How does a binder grip a surface where a small hydrophobic patch lies among charged side chains and exposed backbone, all of which water already serves well? That is the problem posed by this site on a lipoyl-binding domain-containing protein from Eubacterium. Every structure and change in binding described here is computed, not measured.

Target sequence: MKVPILIDHRAAPVIKDENVCECKKEPVLMTYKKAVIYWQKEMGASVSRGELVAEGEIEKQSIAVTAPSDGILSEICVMDGQKAGVDMPLGYIESED

Starting minibinder, 76 residues: SDENIRRVFERAERSFEKAEAALRRGGVSPNRFRFLQLLFPLLQDHERELPLSPAQRARAARNIARAGALIRRAQQ

In silico complex, binder last:
């Protein structure tokens, strides 16, 4: 089963290793925005649902892109450094189920 | 990385166990068959292109052979 990797409309920010673990980092609203994509996994990587697979840079913020399912990263649609929004898949995970 | 290699091998091996169980029950689903077909070339690429240890290379060879055999059985 082929599952698209998508930027969430309400994207979680990438949390730096600072002691700011309170809910001070609001979701980033991506509906009308694009982010520069940097993959954190390679083609053929085994991934688990919720695992970080890419980061998006937007206006000095970073957003997390996570795996929608367990599986294998089988296709990449957006190369590192390219922009993407919520309207396109960044890649695909092949899920056994 | 060694972590990704291990995770790929473990996922493949779990998939093989599930495929074998499904074959005992009469056949594999289309999604399971497609996943086997994905694993075969993926394992070959890992064996061919990565600097595997002798143990990892042996594990890759076993998994490649097992994937091929399961694909053949599923086509019967």
């Amino acid at each position: 089963m082929k599952v698209p990797i998508l930027i969430d409309h309400r994207a979680a920010p990438v949390i730096k290793d600072e002691n700011v673990c309170e809910c001070k980092k609001e979701p980033v609203l991506m509906t009308y925005k694009k982010a520069v994509i940097y993959w954190q996994k390679e083609m053929g990587a085994s991934v688990s649902r919720g695992e970080l697979v890419a980061e998006g840079e937007i206006e000095k913020q970073s957003i997390a892109v996570t795996a929608p399912s367990d599986g294998i990263l089988s296709e990449i649609c957006v190369m590192d450094g390219q922009k993407a929004g919520v309207d396109m898949p960044l890649g695909y995970i092949e899920s056994e189920d | 990385s060694d972590e990704n290699i291990r995770r790929v091998f473990e996922r493949a091996e779990r998939s093989f166990e599930k495929a074998e169980a499904a074959l005992r029950r009469g056949g594999v689903s289309p999604n399971r068959f497609r996943f086997l077909q994905l694993l075969f070339p993926l394992l070959q690429d890992h064996e061919r292109e990565l600097p595997l240890s002798p143990a990892q290379r042996a594990r890759a060879a076993r998994n490649i052979a097992r994937a091929g055999a399961l694909i053949r059985r599923a086509q019967q």

The binder's second helix lays F35, L38 and L42 against target I72, on a strand. Its first helix reaches target E51 with R7 and target S46 with R11, while binder S15, K18 and R32 converge on target E96, in a loop. Each mutant is built from and compared with the template, the best design so far.

The first mutant, F35M, scores far below the template. Binder F35 rests against target I72, E94 and E96, and with methionine there the binder cannot be placed reliably. A flexible chain probably covers this patch less well than a broad ring.

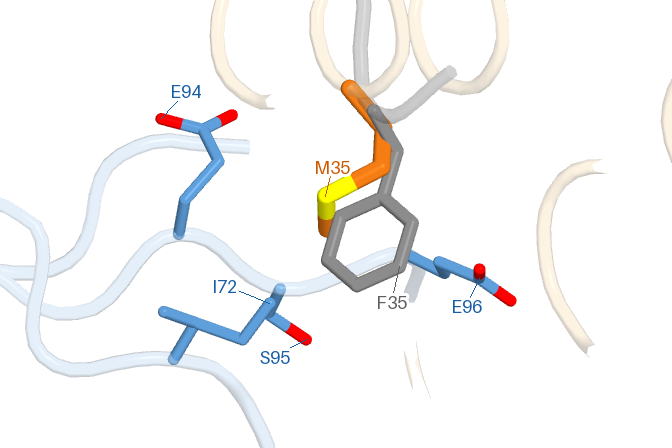
F35M beside target I72, E94, S95 and E96, with the old side chain gray, the new one orange and target residues blue. In every panel, a dashed line is a polar contact in that particular model; only those that persist from model to model count as bonds in the text.

K18Y, R34F and H46N together are computed to be highly unfavorable. Binder K18 forms a salt bridge with target E96, while R34 and H46 only graze the target. The mutant's contacts are uncertain, but removing two positive charges near acidic residues is a plausible cost.

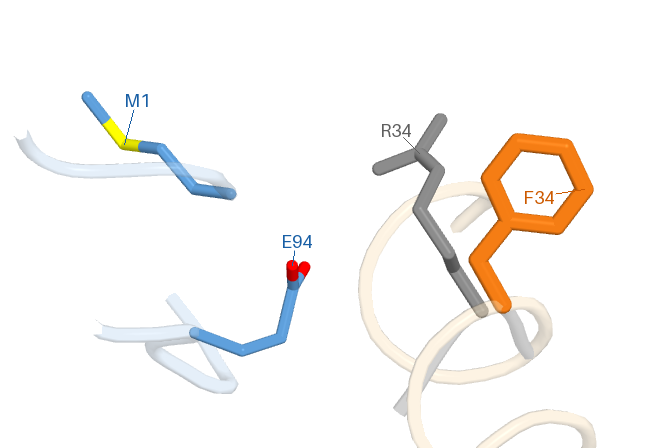
R34F overlaid on the template, near target M1 and E94.

With L42T, the modelled interface deteriorates sharply. The leucine covers target G44 and I72, and no dependable arrangement emerges without it. Threonine, shorter and partly polar, may fail to reach this nonpolar spot.

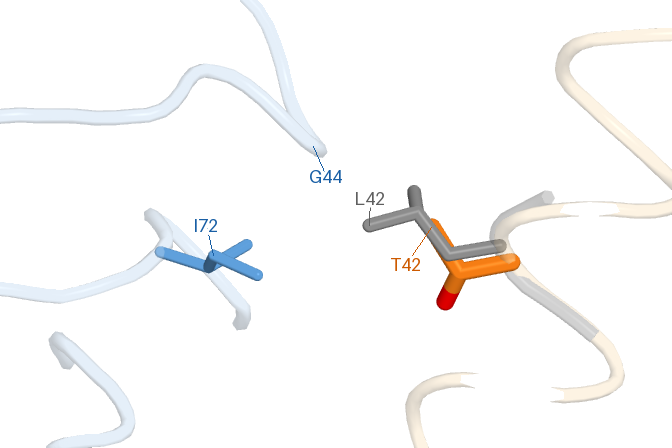
L42T overlaid on the template, near target G44 and I72.

The R32H mutant is expected to be a much weaker binder. Arginine pairs with the carboxylate of target E96. Histidine, whose position remains unresolved, is shorter and mostly neutral, so it is unlikely to keep that bridge.

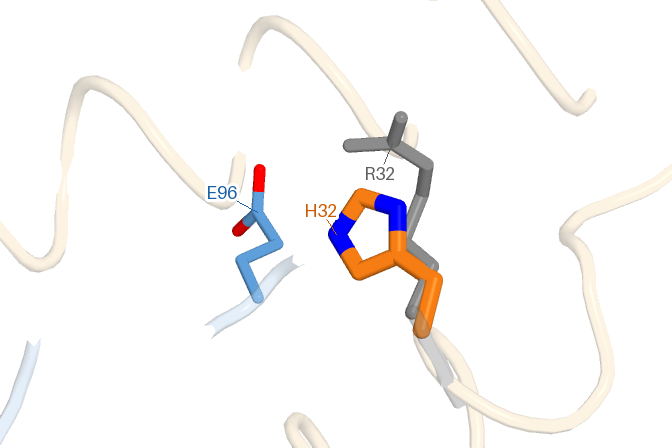
R32H overlaid on the template, beside target E96.

R32S also falls far below the template, with no clear binding mode. Serine can donate a hydrogen bond, but its result suggests that polarity alone cannot replace arginine's reach and charge opposite target E96.

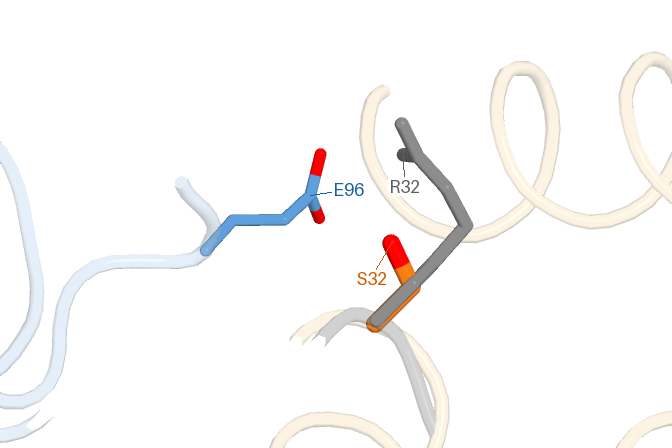
R32S overlaid on the template, beside target E96.

Combining R11I, N31R and I64L is computed to be very unfavorable. Binder R11 hydrogen-bonds to target S46 and the backbone of V47 and G71, which an isoleucine side chain cannot do. Binder N31 meets target M1 and the D97 backbone, while I64 has no lasting contact. The mutant's placement is unreliable, and no single mutation can be blamed.

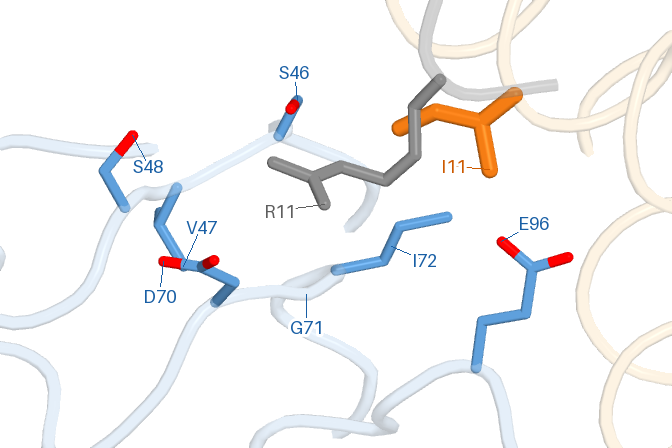
R11I among target S46, V47, G71 and I72.

N4D, N31I and R34M make the modelled interface much worse, leaving its geometry undefined. Of the original residues, only N31 has substantial contacts, and isoleucine cannot reproduce its hydrogen bond to target D97. The other mutations make the binder less positive, which may also hurt at this acidic site.

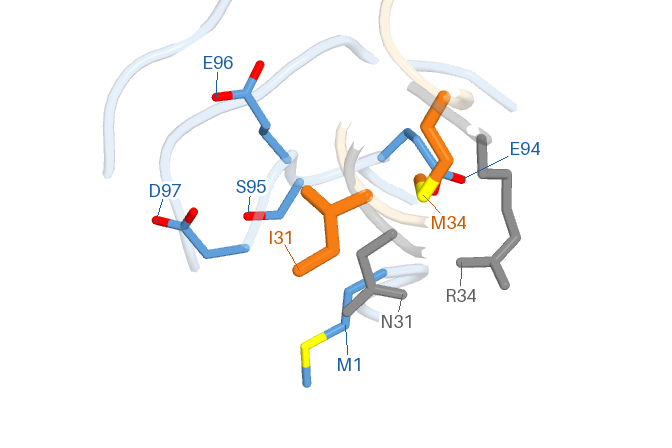
N31I and R34M overlaid on the template, near target M1, E94 and D97.

R11H scores above the template. Histidine keeps the hydrogen bond to target S46 and lies against S46 and G71. It gives up arginine's backbone bonds and contact with target I72, and binder N31 loses its bond to target D97. A compact ring may cost less to immobilize than a long chain, though the contacts alone do not explain the gain. This mutant becomes the template.

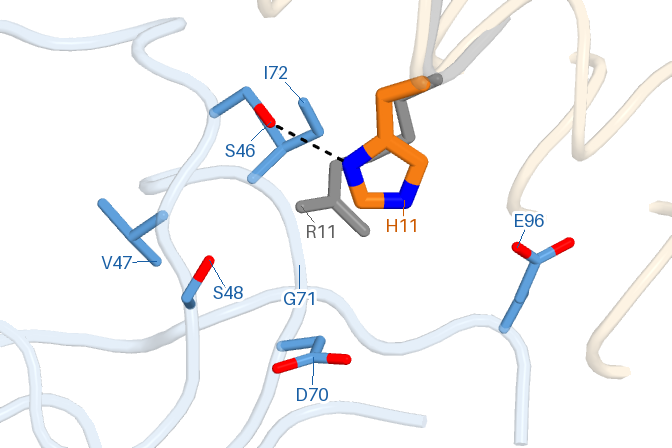
R11H among target S46, V47, G71 and I72.

The mutant carrying H11N, N31R and E49D is expected to bind far more weakly. Its contacts cannot be trusted, but asparagine may lack the ring's fit against target S46 and G71, and arginine may crowd target M1. Binder E49 has no regular partner on the target.

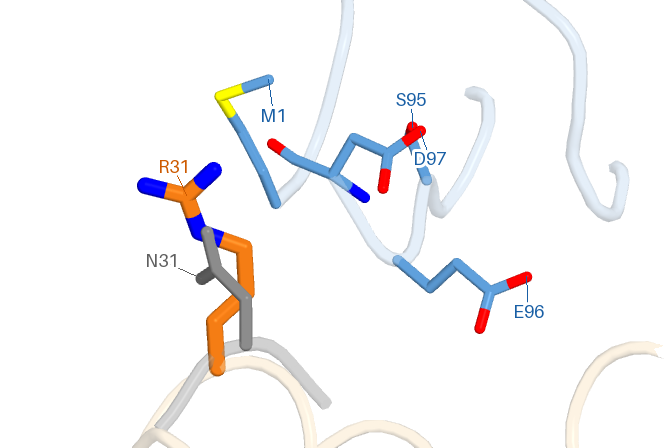
N31R overlaid on the template, near target M1, S95, E96 and D97.

H11G is computed to be strongly unfavorable, and yields no convincing complex. Glycine removes the side chain that meets target S46 and G71, and it may loosen the helix as well.

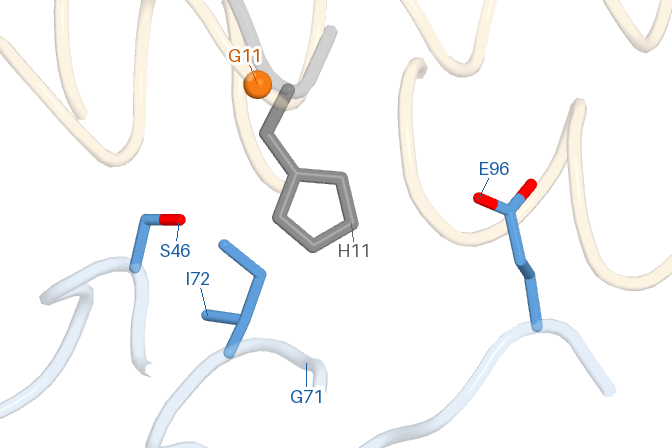
H11G overlaid on the template, near target S46 and G71.

Under H11T, S15Y and R34N, the modelled interface deteriorates severely. Each mutation alters a polar link: binder H11 to target S46, S15 to target E96, and the salt bridge that R34 makes with target E94 in this template. Tyrosine may also be too bulky for serine's place, but without a settled structure these effects cannot be separated.

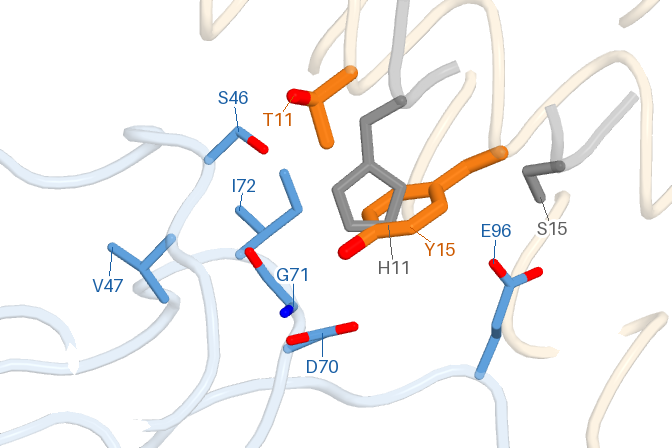
H11T and S15Y overlaid on the template, near target S46, G71 and E96.

N4Q scores far below the template. Binder N4 makes no persistent contact, and glutamine adds just one methylene, yet the predicted docking becomes unreliable. The contacts offer no explanation.

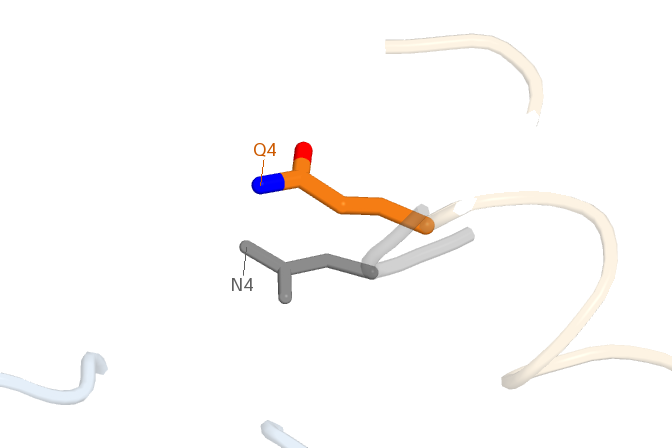
N4Q overlaid on the template, with no target residue close enough to draw.

E17G is likewise expected to weaken binding greatly, and leaves the binder's position in doubt. Since E17 does not regularly touch the target, the effect may be indirect: glycine could destabilize the helix that presents binder H11 and S15.

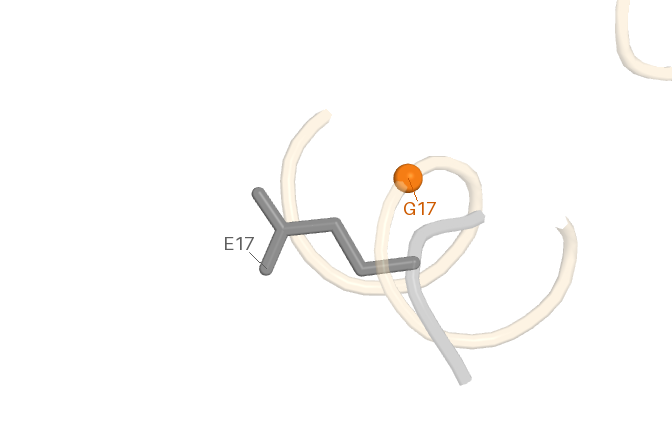
E17G overlaid on the template, with no target residue in range.

Together, R7K, F35R and L38K are computed to be deeply unfavorable. Binder R7 bridges to target E51 and bonds to the S46 backbone, while F35 and L38 cover target I72. No trustworthy new contacts emerge, but surrounding an isoleucine with charges is probably costly, even with glutamates nearby.

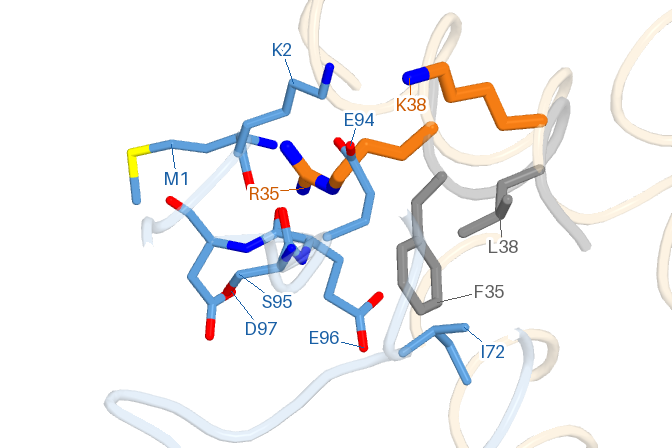
F35R and L38K overlaid on the template, near target I72, E94 and E96.

With F35H, the score drops far below the template's. Phenylalanine spans target I72, E94, S95 and E96, whereas the histidine mutant finds no definite fit. As methionine also fares badly, the position seems to need a side chain both broad and hydrophobic.

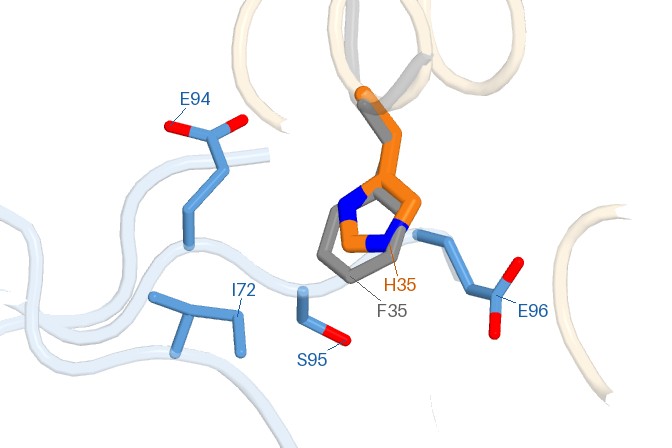
F35H overlaid on the template, near target I72, E94, S95 and E96.

R7K, R32F and F35Q give what is expected to be a far weaker binder, of uncertain orientation. Lysine preserves the charge facing target E51, but phenylalanine cannot form a salt bridge with target E96, and glutamine puts a polar group by target I72. The result agrees with the single mutations at 32 and 35, and says little about R7K itself.

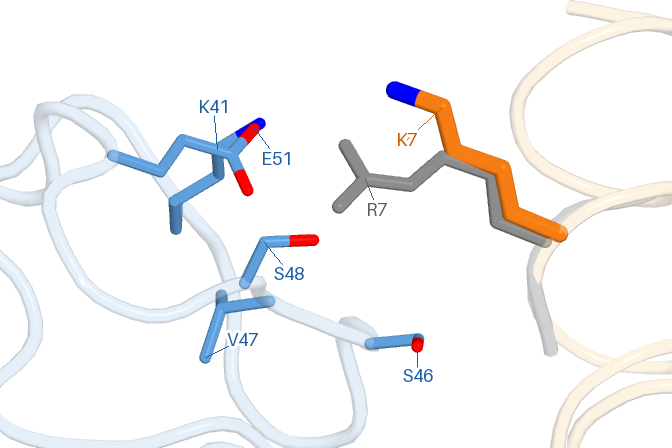
R7K overlaid on the template, near target K41, S46 and E51.

The modelled interface worsens drastically with H11I, N31R and R32K. Isoleucine cannot hydrogen-bond to target S46, arginine adds bulk by target M1, and lysine may meet target E96 less well than arginine. With several mutations and no reliable structure, whether lysine alone would serve at 32 stays open.

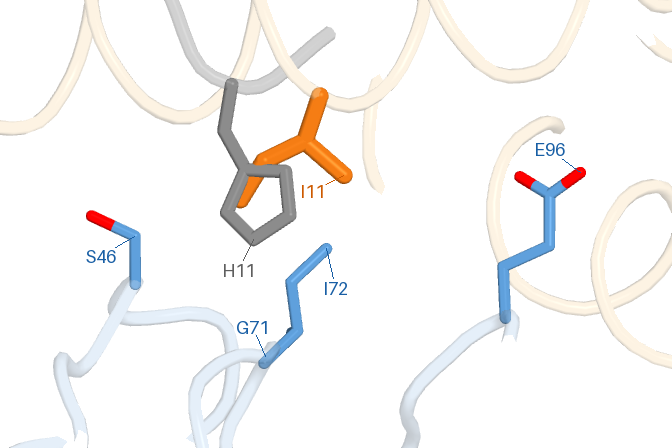
H11I beside target S46, G71, I72 and E96.

E49D scores about level with the template and is not kept. Neither acid engages the target consistently. This suggests that the earlier loss with H11N, N31R and E49D comes from one or both of the other mutations.

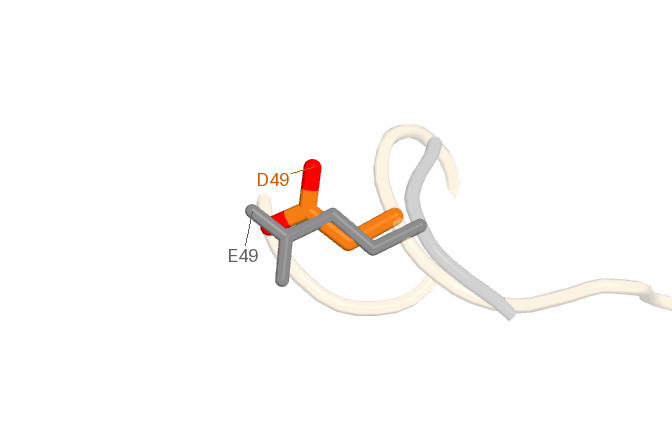
E49D, with no target residue near enough to show.

R34H, L38F and H46R are computed to be favorable, and all three enter the template. Binder H34 replaces the salt bridge to target E94 with a hydrogen bond. F38 keeps leucine's contacts with target I72 and E94 and extends to S74. Where H46 only brushes target G44, R46 lies against it and bonds to the backbone of target M43. Meanwhile, binder K18 loses its bridge to target E96, and L42 its contact with target G44. Wider packing and the new backbone bond plausibly outweigh these losses, but the credit belongs to the set.

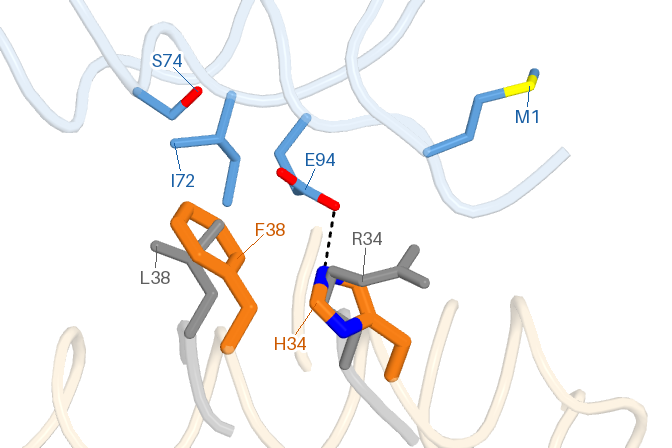
L38F and R34H beside target M1, I72, S74 and E94.

The best design overall carries R11H, R34H, L38F and H46R. It scores far above the starting binder, and its interface is predicted with confidence.

Final sequence: SDENIRRVFEHAERSFEKAEAALRRGGVSPNRFHFLQFLFPLLQDRERELPLSPAQRARAARNIARAGALIRRAQQ

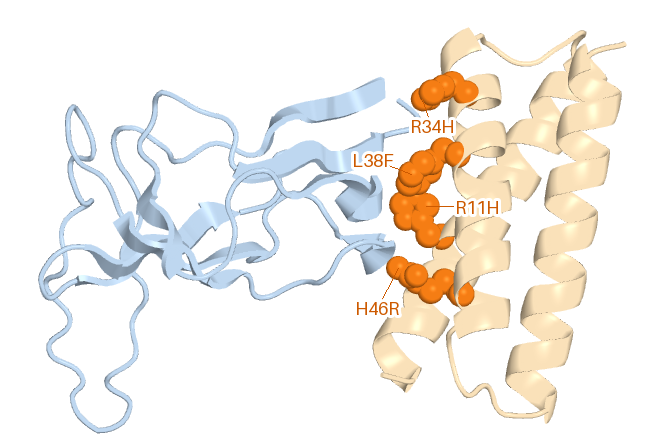
The final complex, with the target pale blue, the binder pale orange and side chains that differ from the start as orange spheres.

The predictions favor a binder that covers target I72 with hydrophobic side chains: phenylalanine at 35, leucine at 42 and a large nonpolar residue at 38, phenylalanine in the best design. At the target's acidic end, they favor arginine at binder position 32, which finally pairs with both E96 and D97. Hydrogen bonds accompany it, from binder S15 to target E96, from H34 to target E94, and from N31 to the target backbone at M1, S95 and E96. Histidine is the best residue tried at 11, against target S46 and G71, while binder R7 and R46 use their length to reach target E51 and the M43 backbone.

The predictions disfavor smaller or more polar residues at 35 and 42, loss of the positive charge at 32, and glycine at 11 or 17 in the first helix. Even a conservative mutation outside the contacts, such as N4Q, deserves checking before it is assumed harmless.